Shaping an antibody Fv against a GntR family regulator

The target is a GntR family transcriptional regulator from a Bacillota bacterium: MDIVLSSKSPLPIYKQIEECIKSDILSRKLKGDEPLPSIRQLASSLKISVITIKNAYEELEKDGFIYSCPGKGFYVCFFTEAQLRLYKKAIVKQTIENQMSYLRPMGISEEEIKDVFKNVK

The starting binder is an antibody Fv: VH: QVQLVESGGGVVQPGRSLRLSCASSGFTFKIDAIHWVRQPPGKGLEWVAFIIYAADDKYYSDSVKGRFTISRDNSKNTVYLQMNSLRAEDTALYYCAREPAEIIFLGYLAYWGQGTLVTVSS VL: EIVLTQSPSSLSASVQDRVTITCRASQVIDSQVAWFQQKPGKAPKLLIYASLVLYSGVPSRFRGSGSGTDFTLTISSLQPEDFATYYCQQYYSLLTTFGGGTKVDIK

Backbone model:
């Protein structure tokens, strides 16, 4: 598990941790039913507060990426290739819709947006 | 807490249509998977369909494919089941159900409504 | 379609009995099995997911086991509130399915 934190990122530290773990799960670097470090272990390793790690793990659990076993810790949820593909598709669709909602009030036409997408590399 | 409330059940003749609604309260849907599961009186559970809310992706059991359509309305935070060409074997209590996760799809159903009864009879 | 066969279809038991219910899948589904409890007139209640993980708030007398095709729900000491119908669900496929149910009646 590779967590890289940046003081220059606009994201809060707990959000950066969440995104790093999420990325490792989606790329299968972290496999289903694999144990995560304890909150205390990860806090010590990254030299940040226990509360920050707890918040990141709670968000990951709420979002369905990890689960907890009482007295045993946190684990990566198991996903089939079909489930991961559906999630990635949903994220792409939501991201595009969010950008469209931002762009529409600016008076940018759908034709202009389509032209830009043709040239995205 | 997530609450799911089904509505729109009733008595209809074979070949007719009916639309069920599932309202969700407690927060705004993001990338949620919402399912319909039915239970004929005195019988077991049968999965019907699910929708991935944000992606508008839809999946159906073979028993309803081509006759039923699941859909959503973002402005009302509501999922629908349009049931066309109804048959006697579609008689059941229809549950709306949701997975425990708010974003990713786990496949198992943690939150259930109380159901709405659909009776298809002559 | 993945068919789940539950066994037995019904059973009678006394309070404090150990009860075992099985669910057999028509193909390998790894550990992608959930167990539900349903009382008459009520919606199903999630007990176990991932074959063996207790859902939040579920008593520890409920235990799941199995992987591959054969799965078991065990109630170690049956309580009066445990008389209900139990269902397994496979969520290995996006086209999820339920078992036929096992009714646990008071003897």
């Amino acid at each position: 598990m590779d967590i890289v934190l940046s003081s220059k990122s606009p994201l809060p530290i707990y959000k950066q941790i969440e995104e790093c773990i999420k990325s490792d799960i989606l790329s299968r670097k972290l496999k289903g039913d694999e144990p995560l470090p304890s909150i205390r272990q990860l806090a010590s390793s990254l030299k940040i507060s226990v509360i920050t790690i707890k918040n990141a793990y709670e968000e990951l659990e709420k979002d369905g990426f990890i689960y907890s076993c009482p007295g045993k810790g946190f684990y990566v949820c198991f996903f089939t290739e079909a489930q991961l593909r559906l999630y990635k598709k949903a994220i792409v669709k939501q991201t595009i819709e969010n950008q469209m909602s931002y762009l529409r009030p600016m008076g940018i036409s759908e034709e202009e947006i389509k032209d830009v997408f043709k040239n995205v590399k | 807490q997530v609450q799911l409330v089904e509505s729109g059940g009733g008595v209809v003749q074979p070949g007719r249509s009916l639309r069920l609604s599932c309202a969700s309260s407690g927060f705004t849907f993001k990338i949620d998977a919402i399912h319909w599961v039915r239970q004929p009186p005195g019988k077991g559970l049968e999965w019907v369909a699910f929708i991935i809310y944000a992606a508008d992706d839809k999946y159906y059991s073979d028993s309803v494919k081509g006759r039923f359509t699941i859909s959503r309305d973002n402005s009302k935070n509501t999922v629908y089941l349009q049931m066309n060409s109804l048959r006697a074997e579609d008689t059941a209590l229809y549950y709306c159900a949701r997975e425990p996760a708010e974003i990713i799809f786990l496949g198992y159903l943690a939150y259930w409504g109380q159901g709405t009864l659909v009776t298809v009879s002559s | 379609e993945i068919v789940l066969t539950q066994s037995p279809s019904s059973l009678s038991a006394s309070v404090q009995d150990r009860v075992t219910i099985t669910c057999r899948a028509s193909q390998v589904i790894d550990s992608q099995v959930a167990w539900f409890q349903q009382k008459p007139g009520k919606a199903p209640k999630l007990l176990i997911y991932a074959s063996l993980v207790l859902y939040s708030g579920v008593p520890s007398r409920f235990r799941g086991s199995g992987s591959g095709t054969d799965f078991t729900l065990t109630i170690s000491s049956l309580q009066p509130e445990d008389f209900a119908t139990y269902y397994c669900q496979q969520y290995y496929s996006l086209l999820t399915t339920f078992g036929g149910g096992t009714k646990v009646d008071i003897k």

Numbering runs sequentially along each chain. Binder residues and mutations are marked VH or VL, and unmarked numbered residues belong to the target. All structures and binding changes here are computed predictions, not measurements.

One side of the site is a helix presenting Leu86, Tyr87 and Ala90 alongside the charged Lys89 and Lys93. All three VH loops meet it, and CDR-H3 also reaches the stretch from Lys62 to Phe65. VL rests against Tyr67, Phe78, Ala82 and Leu86.

What happens with VH I31L in CDR-H1 and VL D30Q and S31T in CDR-L1? The variant is predicted to bind better and becomes the running best. VH Leu31 lies against Ala90 and Gln94, as isoleucine did. VL Gln30 settles on Phe78, which the aspartate only grazed, and VL Thr31 gains a hydrogen bond to Asp33. The new contacts come from VL, though this step cannot divide the credit.

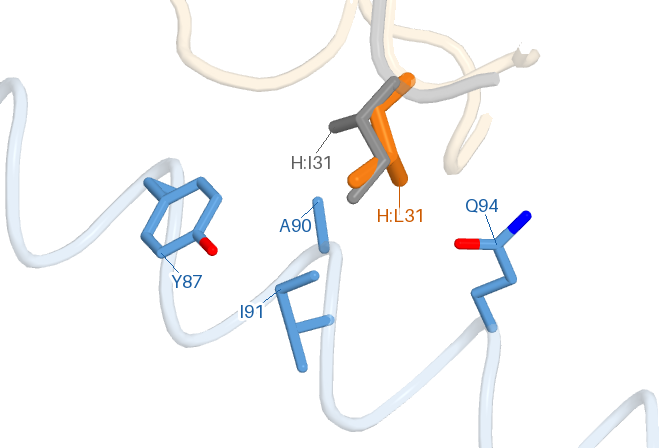
VH I31L near Ala90 and Gln94, with the old side chain in gray, the new one in orange and target residues in blue. The close-ups each come from a single predicted structure, whose polar contacts are dashed; a bond that most other predictions lack is treated as absent in the text.

How do VH K30N in CDR-H1 and VH I103L in CDR-H3 fare? They are predicted to be harmless but no help, so the running best stays. VH Leu103 keeps the contacts with Asp63 and Tyr87 and adds Phe65. VH Asn30 only brushes Gln94, which VH Leu31 lets go, so small gains and losses may cancel.

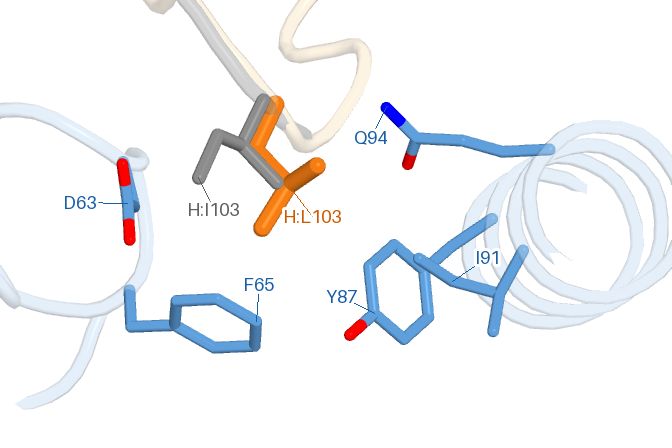
VH I103L with Asp63, Phe65 and Tyr87.

What if two CDR-H2 alanines grow, through VH A54V and A55T? The calculation favors the pair, and both are carried forward. Where the alanines made little contact, VH Val54 now meets Ala90, Lys93 and Gln94, and VH Thr55 meets Lys89 and Ala90. These short, branched side chains probably fill space along the helix, outweighing a lost backbone hydrogen bond between VH Ile104 and Asp63.

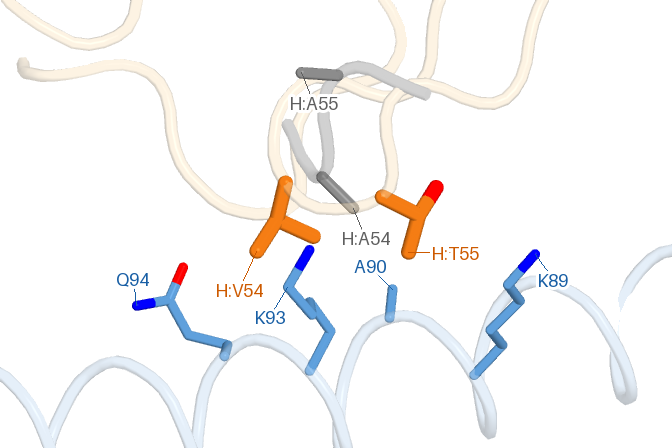
VH A54V and A55T beside Lys89, Ala90, Lys93 and Gln94.

What comes of VH Y59S in CDR-H2, VH F105Y in CDR-H3 and VL L94F in CDR-L3? This design is expected to be a much weaker binder and is dropped. All three original residues touch Leu86, and none of the replacements does. VH Ser59 makes no lasting contact, VH Tyr105 turns to Gln83, and VL Phe94 retains only Ala82. Uncovering the hydrophobic Leu86 is the likely cost.

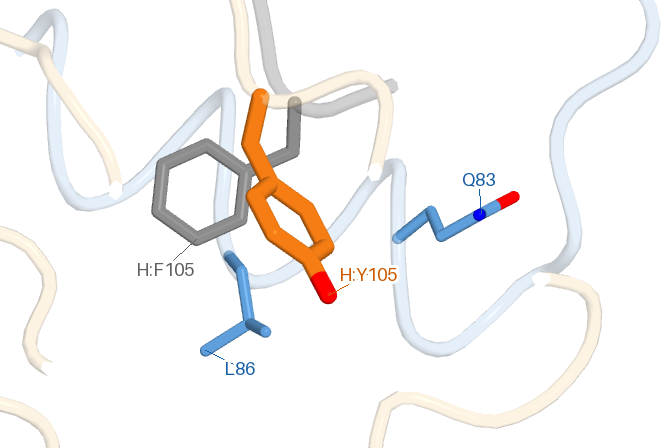
VH F105Y with Gln83 and Leu86.

And VH V54Q with the CDR-L3 mutation VL Y92K? The combination underperforms the running best in silico. VH Gln54 keeps valine's contacts and adds hydrogen bonds with Lys93 and Glu97, but VL Lys92 holds only Thr80, giving up the tyrosine's contact with Phe78. Surface hydrogen bonds compete with water and may not repay the lost aromatic packing.

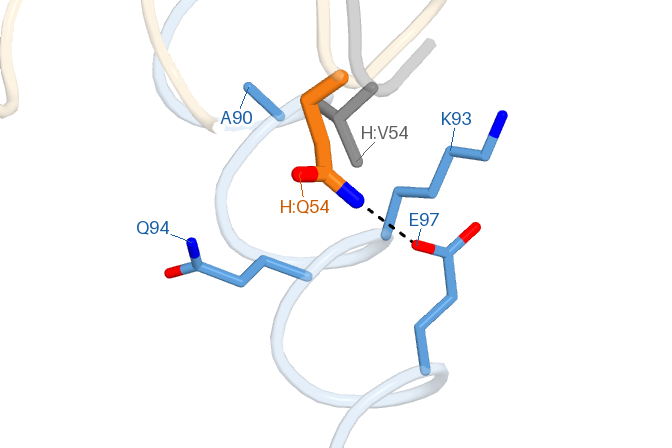
VH V54Q among Ala90, Lys93, Gln94 and Glu97.

What follows from VH T55Q with VL Y91I in CDR-L3? The calculation strongly disfavors them. VH Gln55 loses threonine's hold on Lys89 and Ala90, and a backbone hydrogen bond to Gln83 passes from VL position 91 to VL Tyr92. The antibody shifts, gaining some contacts while VH Leu31 and VH Val54 lose part of their grip on the helix. Glutamine may be too long for this spot.

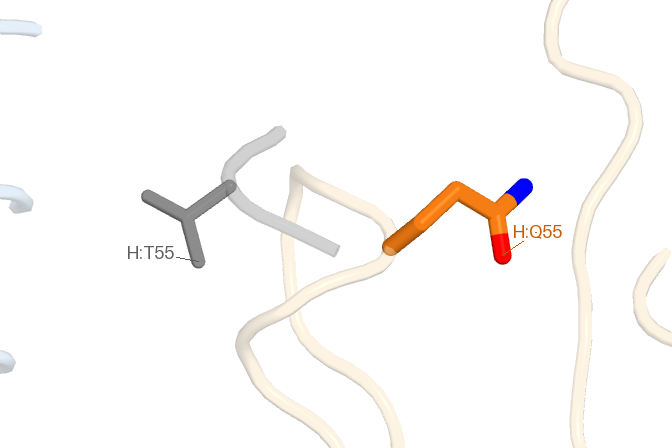
VH T55Q, with the old binder laid onto the new pose and no target residue near enough to draw.

How does VL Y91I do alongside VH V54L instead? This variant is predicted to bind worse than the running best. VH Leu54 covers the same residues as valine and adds a backbone hydrogen bond to Lys93, while VL Ile91 keeps the bond to Gln83. Elsewhere, VH Leu31 leaves Ile91 and VH Leu106 leaves Gly64. The local contacts do not explain the decline, and VL Y91I, though suspect, is never tested alone.

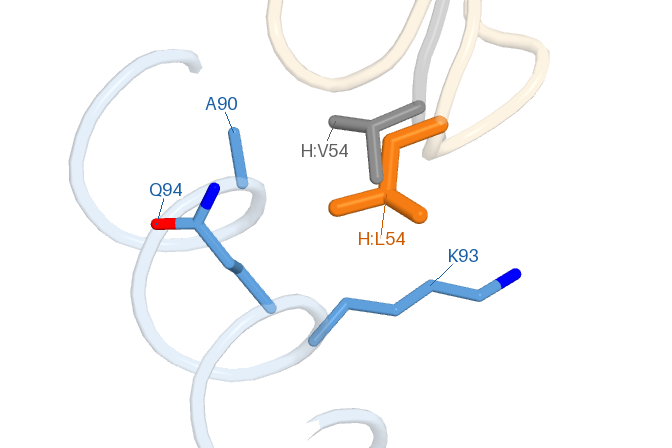
VH V54L against Ala90, Lys93 and Gln94.

What about VH L31Y and F105N with VL Q32D in CDR-L1? Together they are predicted to be very harmful. VH Tyr31 comes off the helix, VH Asn105 trades Leu86 for a backbone hydrogen bond to Gln94, and VL Asp32 leaves Phe78 and Gln83 for salt bridges with Lys89 and Lys93. The antibody now sits differently, and its new polar links apparently cannot replace the hydrophobic contacts.

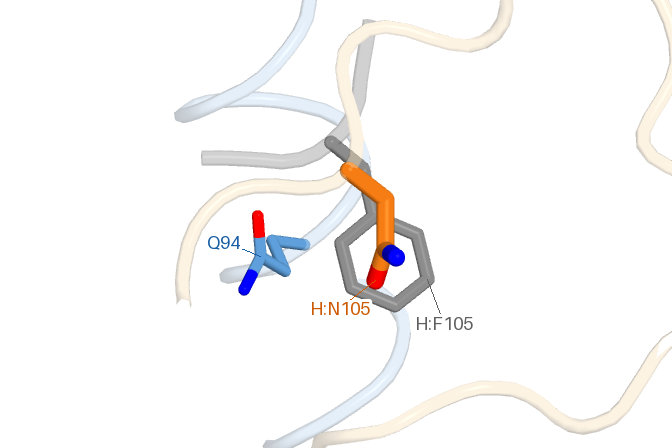
VH F105N and Gln94, with the old binder laid onto the new pose.

Where do VH V54D and VL Q30N lead? They yield a design expected to bind far more weakly. VL Asn30 still touches Phe78, but VH Asp54 gives up valine's packing and brings a negative charge close to Glu97. Repulsion may help explain why VH Leu31 also loses Ala90 and Ile91, and VH Phe105 loses Leu86.

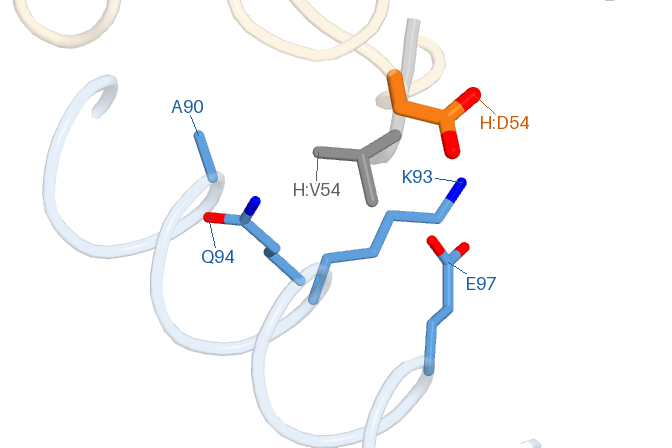
VH V54D with Ala90, Lys93, Gln94 and Glu97.

What is the effect of VH I103Q with VL L94E? The pair underperforms badly in silico. VH Gln103 keeps Asp63 but loses Tyr87, and VL Glu94 scarcely reaches Ala82 and Leu86, where leucine sat firmly. Both mutations put polar groups against largely nonpolar surface, a plausible reason for the drop.

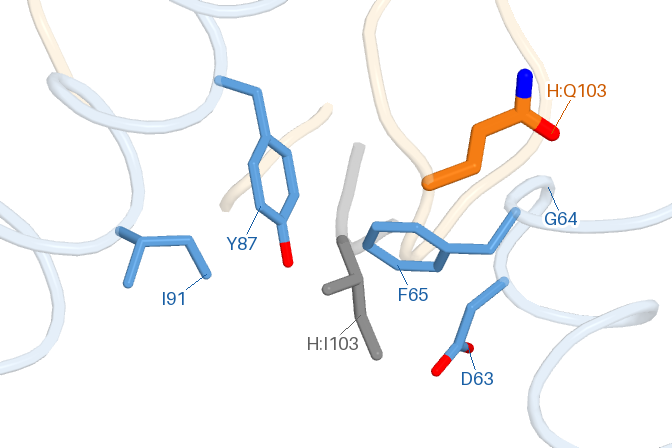
VH I103Q near Asp63, Phe65 and Tyr87.

What happens with VH E102R in CDR-H3 and VL V53A in CDR-L2? The step is predicted to be helpful and gives a new running best. VH Glu102 had no stable contact in the preceding best, whereas VH Arg102 forms salt bridges with Glu59 and Asp63 and a backbone hydrogen bond with Lys62. VH Ile104 regains its backbone bond to Asp63, and VL Ala53 touches Tyr67 as valine did. Matching the acidic patch is the likeliest benefit, although the mutations are not separated.

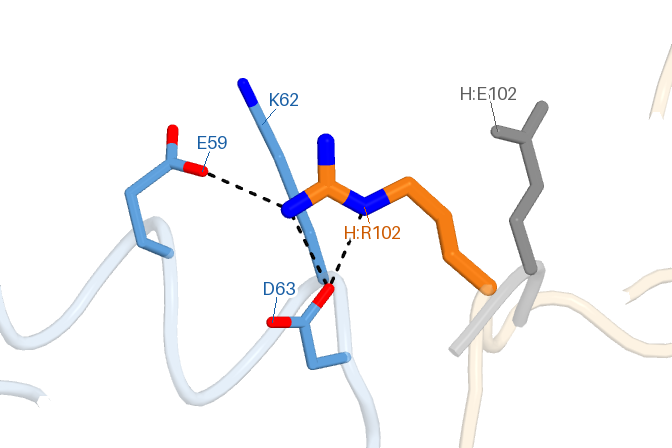
VH E102R with Glu59, Lys62 and Asp63.

How does this design take VH V54E and D57W in CDR-H2, plus VL Q32V? It is predicted to bind much worse. VH Glu54 loses valine's packing and just grazes Glu97, echoing the earlier aspartate. VH Trp57 spreads over Leu86, Lys89 and Ala90 but forfeits the salt bridge to Lys89. VL Val32 stays on Phe78 without glutamine's hydrogen bond to its backbone. Any of these losses could matter.

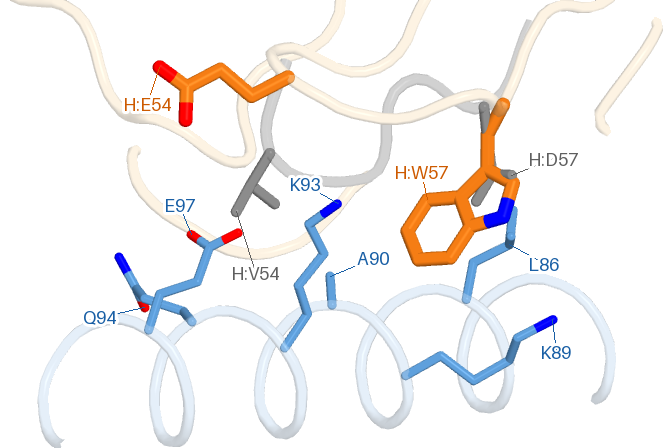
VH V54E and D57W along Leu86, Lys89, Ala90 and Glu97.

What of VH I104R in CDR-H3 together with VL Q32Y? They are heavily disfavored by the calculation. VH Ile104 nestles among Gly64, Phe65, Phe79 and Tyr87, while arginine touches only Asp63 and Tyr87 and loses the backbone hydrogen bond. VL Tyr32 preserves both interactions with Phe78, so suspicion falls mainly on placing a charge in an aromatic pocket.

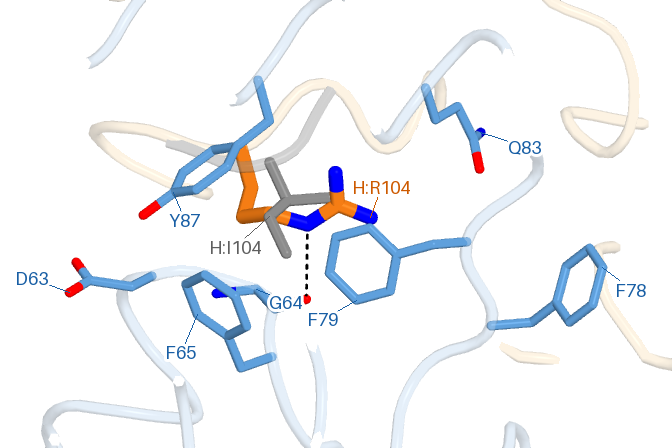
VH I104R among Asp63, Gly64, Phe65, Phe79 and Tyr87.

What do the CDR-H2 mutations VH Y53L and D57E bring? Predicted binding is about the same, and they are not kept. Neither residue at VH position 53 holds the target. VH Glu57 preserves the salt bridge to Lys89 and adds one to Arg85 without evident benefit, suggesting that either acid serves.

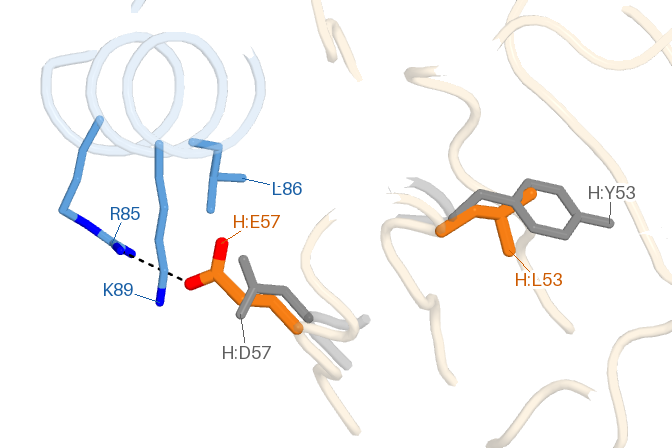
VH D57E and Y53L with Arg85, Leu86 and Lys89.

How about VH L31D with VL L52I in CDR-L2? The pair is neutral in silico, leaving the running best unchanged. VH Asp31 loses leucine's packing against Ala90 and Gln94, while VL Ile52 firms up glancing contacts with Tyr67 and Cys69. One may offset the other, or neither may matter much.

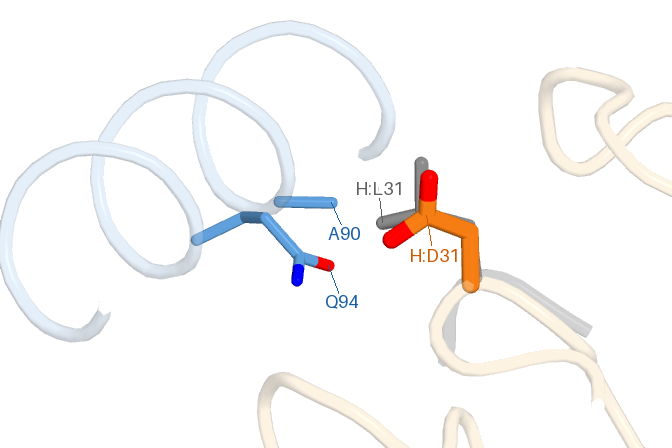
VH L31D beside Ala90 and Gln94.

What results from VH T55V and the CDR-H3 mutation VH L106M? The variant is expected to be a weaker binder. VH Val55 keeps threonine's contacts with Lys89 and Ala90. VH Met106 retains the backbone bond to Gln83 but moves from Gly64 to Cys77. These modest differences offer no clear explanation.

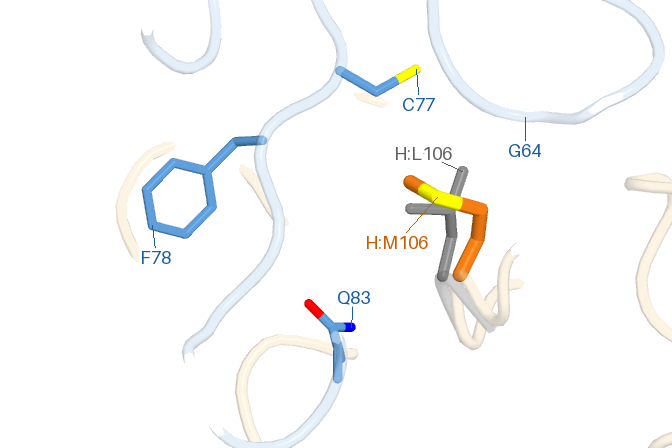
VH L106M with Gly64, Cys77 and Gln83.

And what do VH A101D in CDR-H3 and VL Y92F do? They are predicted to be harmful and are set aside. VL Phe92 meets Phe78 and Thr80 as tyrosine did. VH Asp101 loses alanine's light touch on Lys62, Asp63 and Gly64, while VH Arg102 loses its backbone bond to Lys62 and VH Ile103 leaves Tyr87. An acid near Asp63 may unsettle the loop.

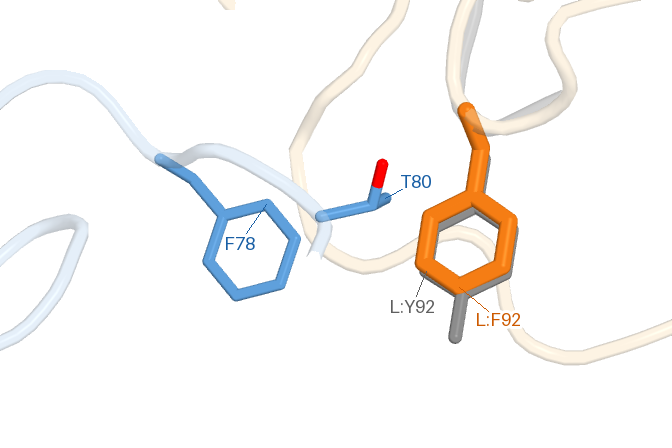
VL Y92F with Phe78 and Thr80.

The overall best carries VH I31L, A54V, A55T and E102R with VL D30Q, S31T and V53A. It is predicted to bind far better than the start, with moderate confidence in the modelled interface.

Its sequence is: VH: QVQLVESGGGVVQPGRSLRLSCASSGFTFKLDAIHWVRQPPGKGLEWVAFIIYVTDDKYYSDSVKGRFTISRDNSKNTVYLQMNSLRAEDTALYYCAREPARIIFLGYLAYWGQGTLVTVSS VL: EIVLTQSPSSLSASVQDRVTITCRASQVIQTQVAWFQQKPGKAPKLLIYASLALYSGVPSRFRGSGSGTDFTLTISSLQPEDFATYYCQQYYSLLTTFGGGTKVDIK

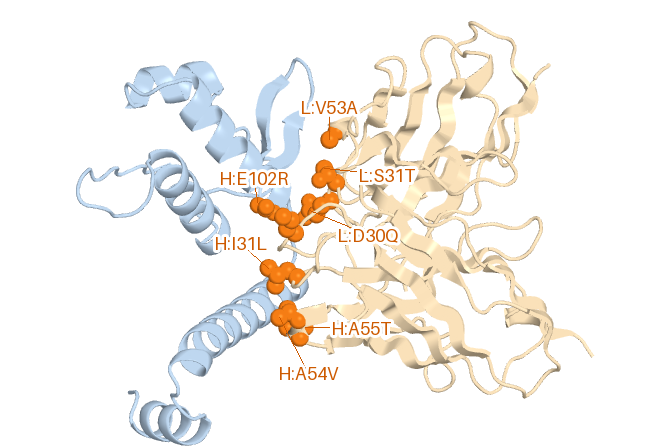
The final complex, with the target in pale blue, the binder in pale orange and side chains changed from the start as orange spheres.

Since mutations always come in groups, lessons about single positions remain inferences. The predictions favor a hydrophobic center: VH Ile103 on Tyr87, VH Ile104 among Phe65, Phe79 and Tyr87, and VH Tyr59, VH Phe105 and VL Leu94 around Leu86. Along the helix near Ala90, they prefer compact, branched side chains, namely VH Val54 and VH Thr55.

At the edges they favor matched charges, with VH Arg102 facing Glu59 and Asp63 and an acid at VH position 57 facing Lys89. VL does best surrounding Phe78 with VL Gln30, VL Gln32 and VL Tyr92, while VL Thr31 bonds to Asp33. The predictions argue against an acid at VH position 54 near Glu97, polar or charged replacements in the hydrophobic center, and giving up close packing for extra hydrogen bonds or salt bridges.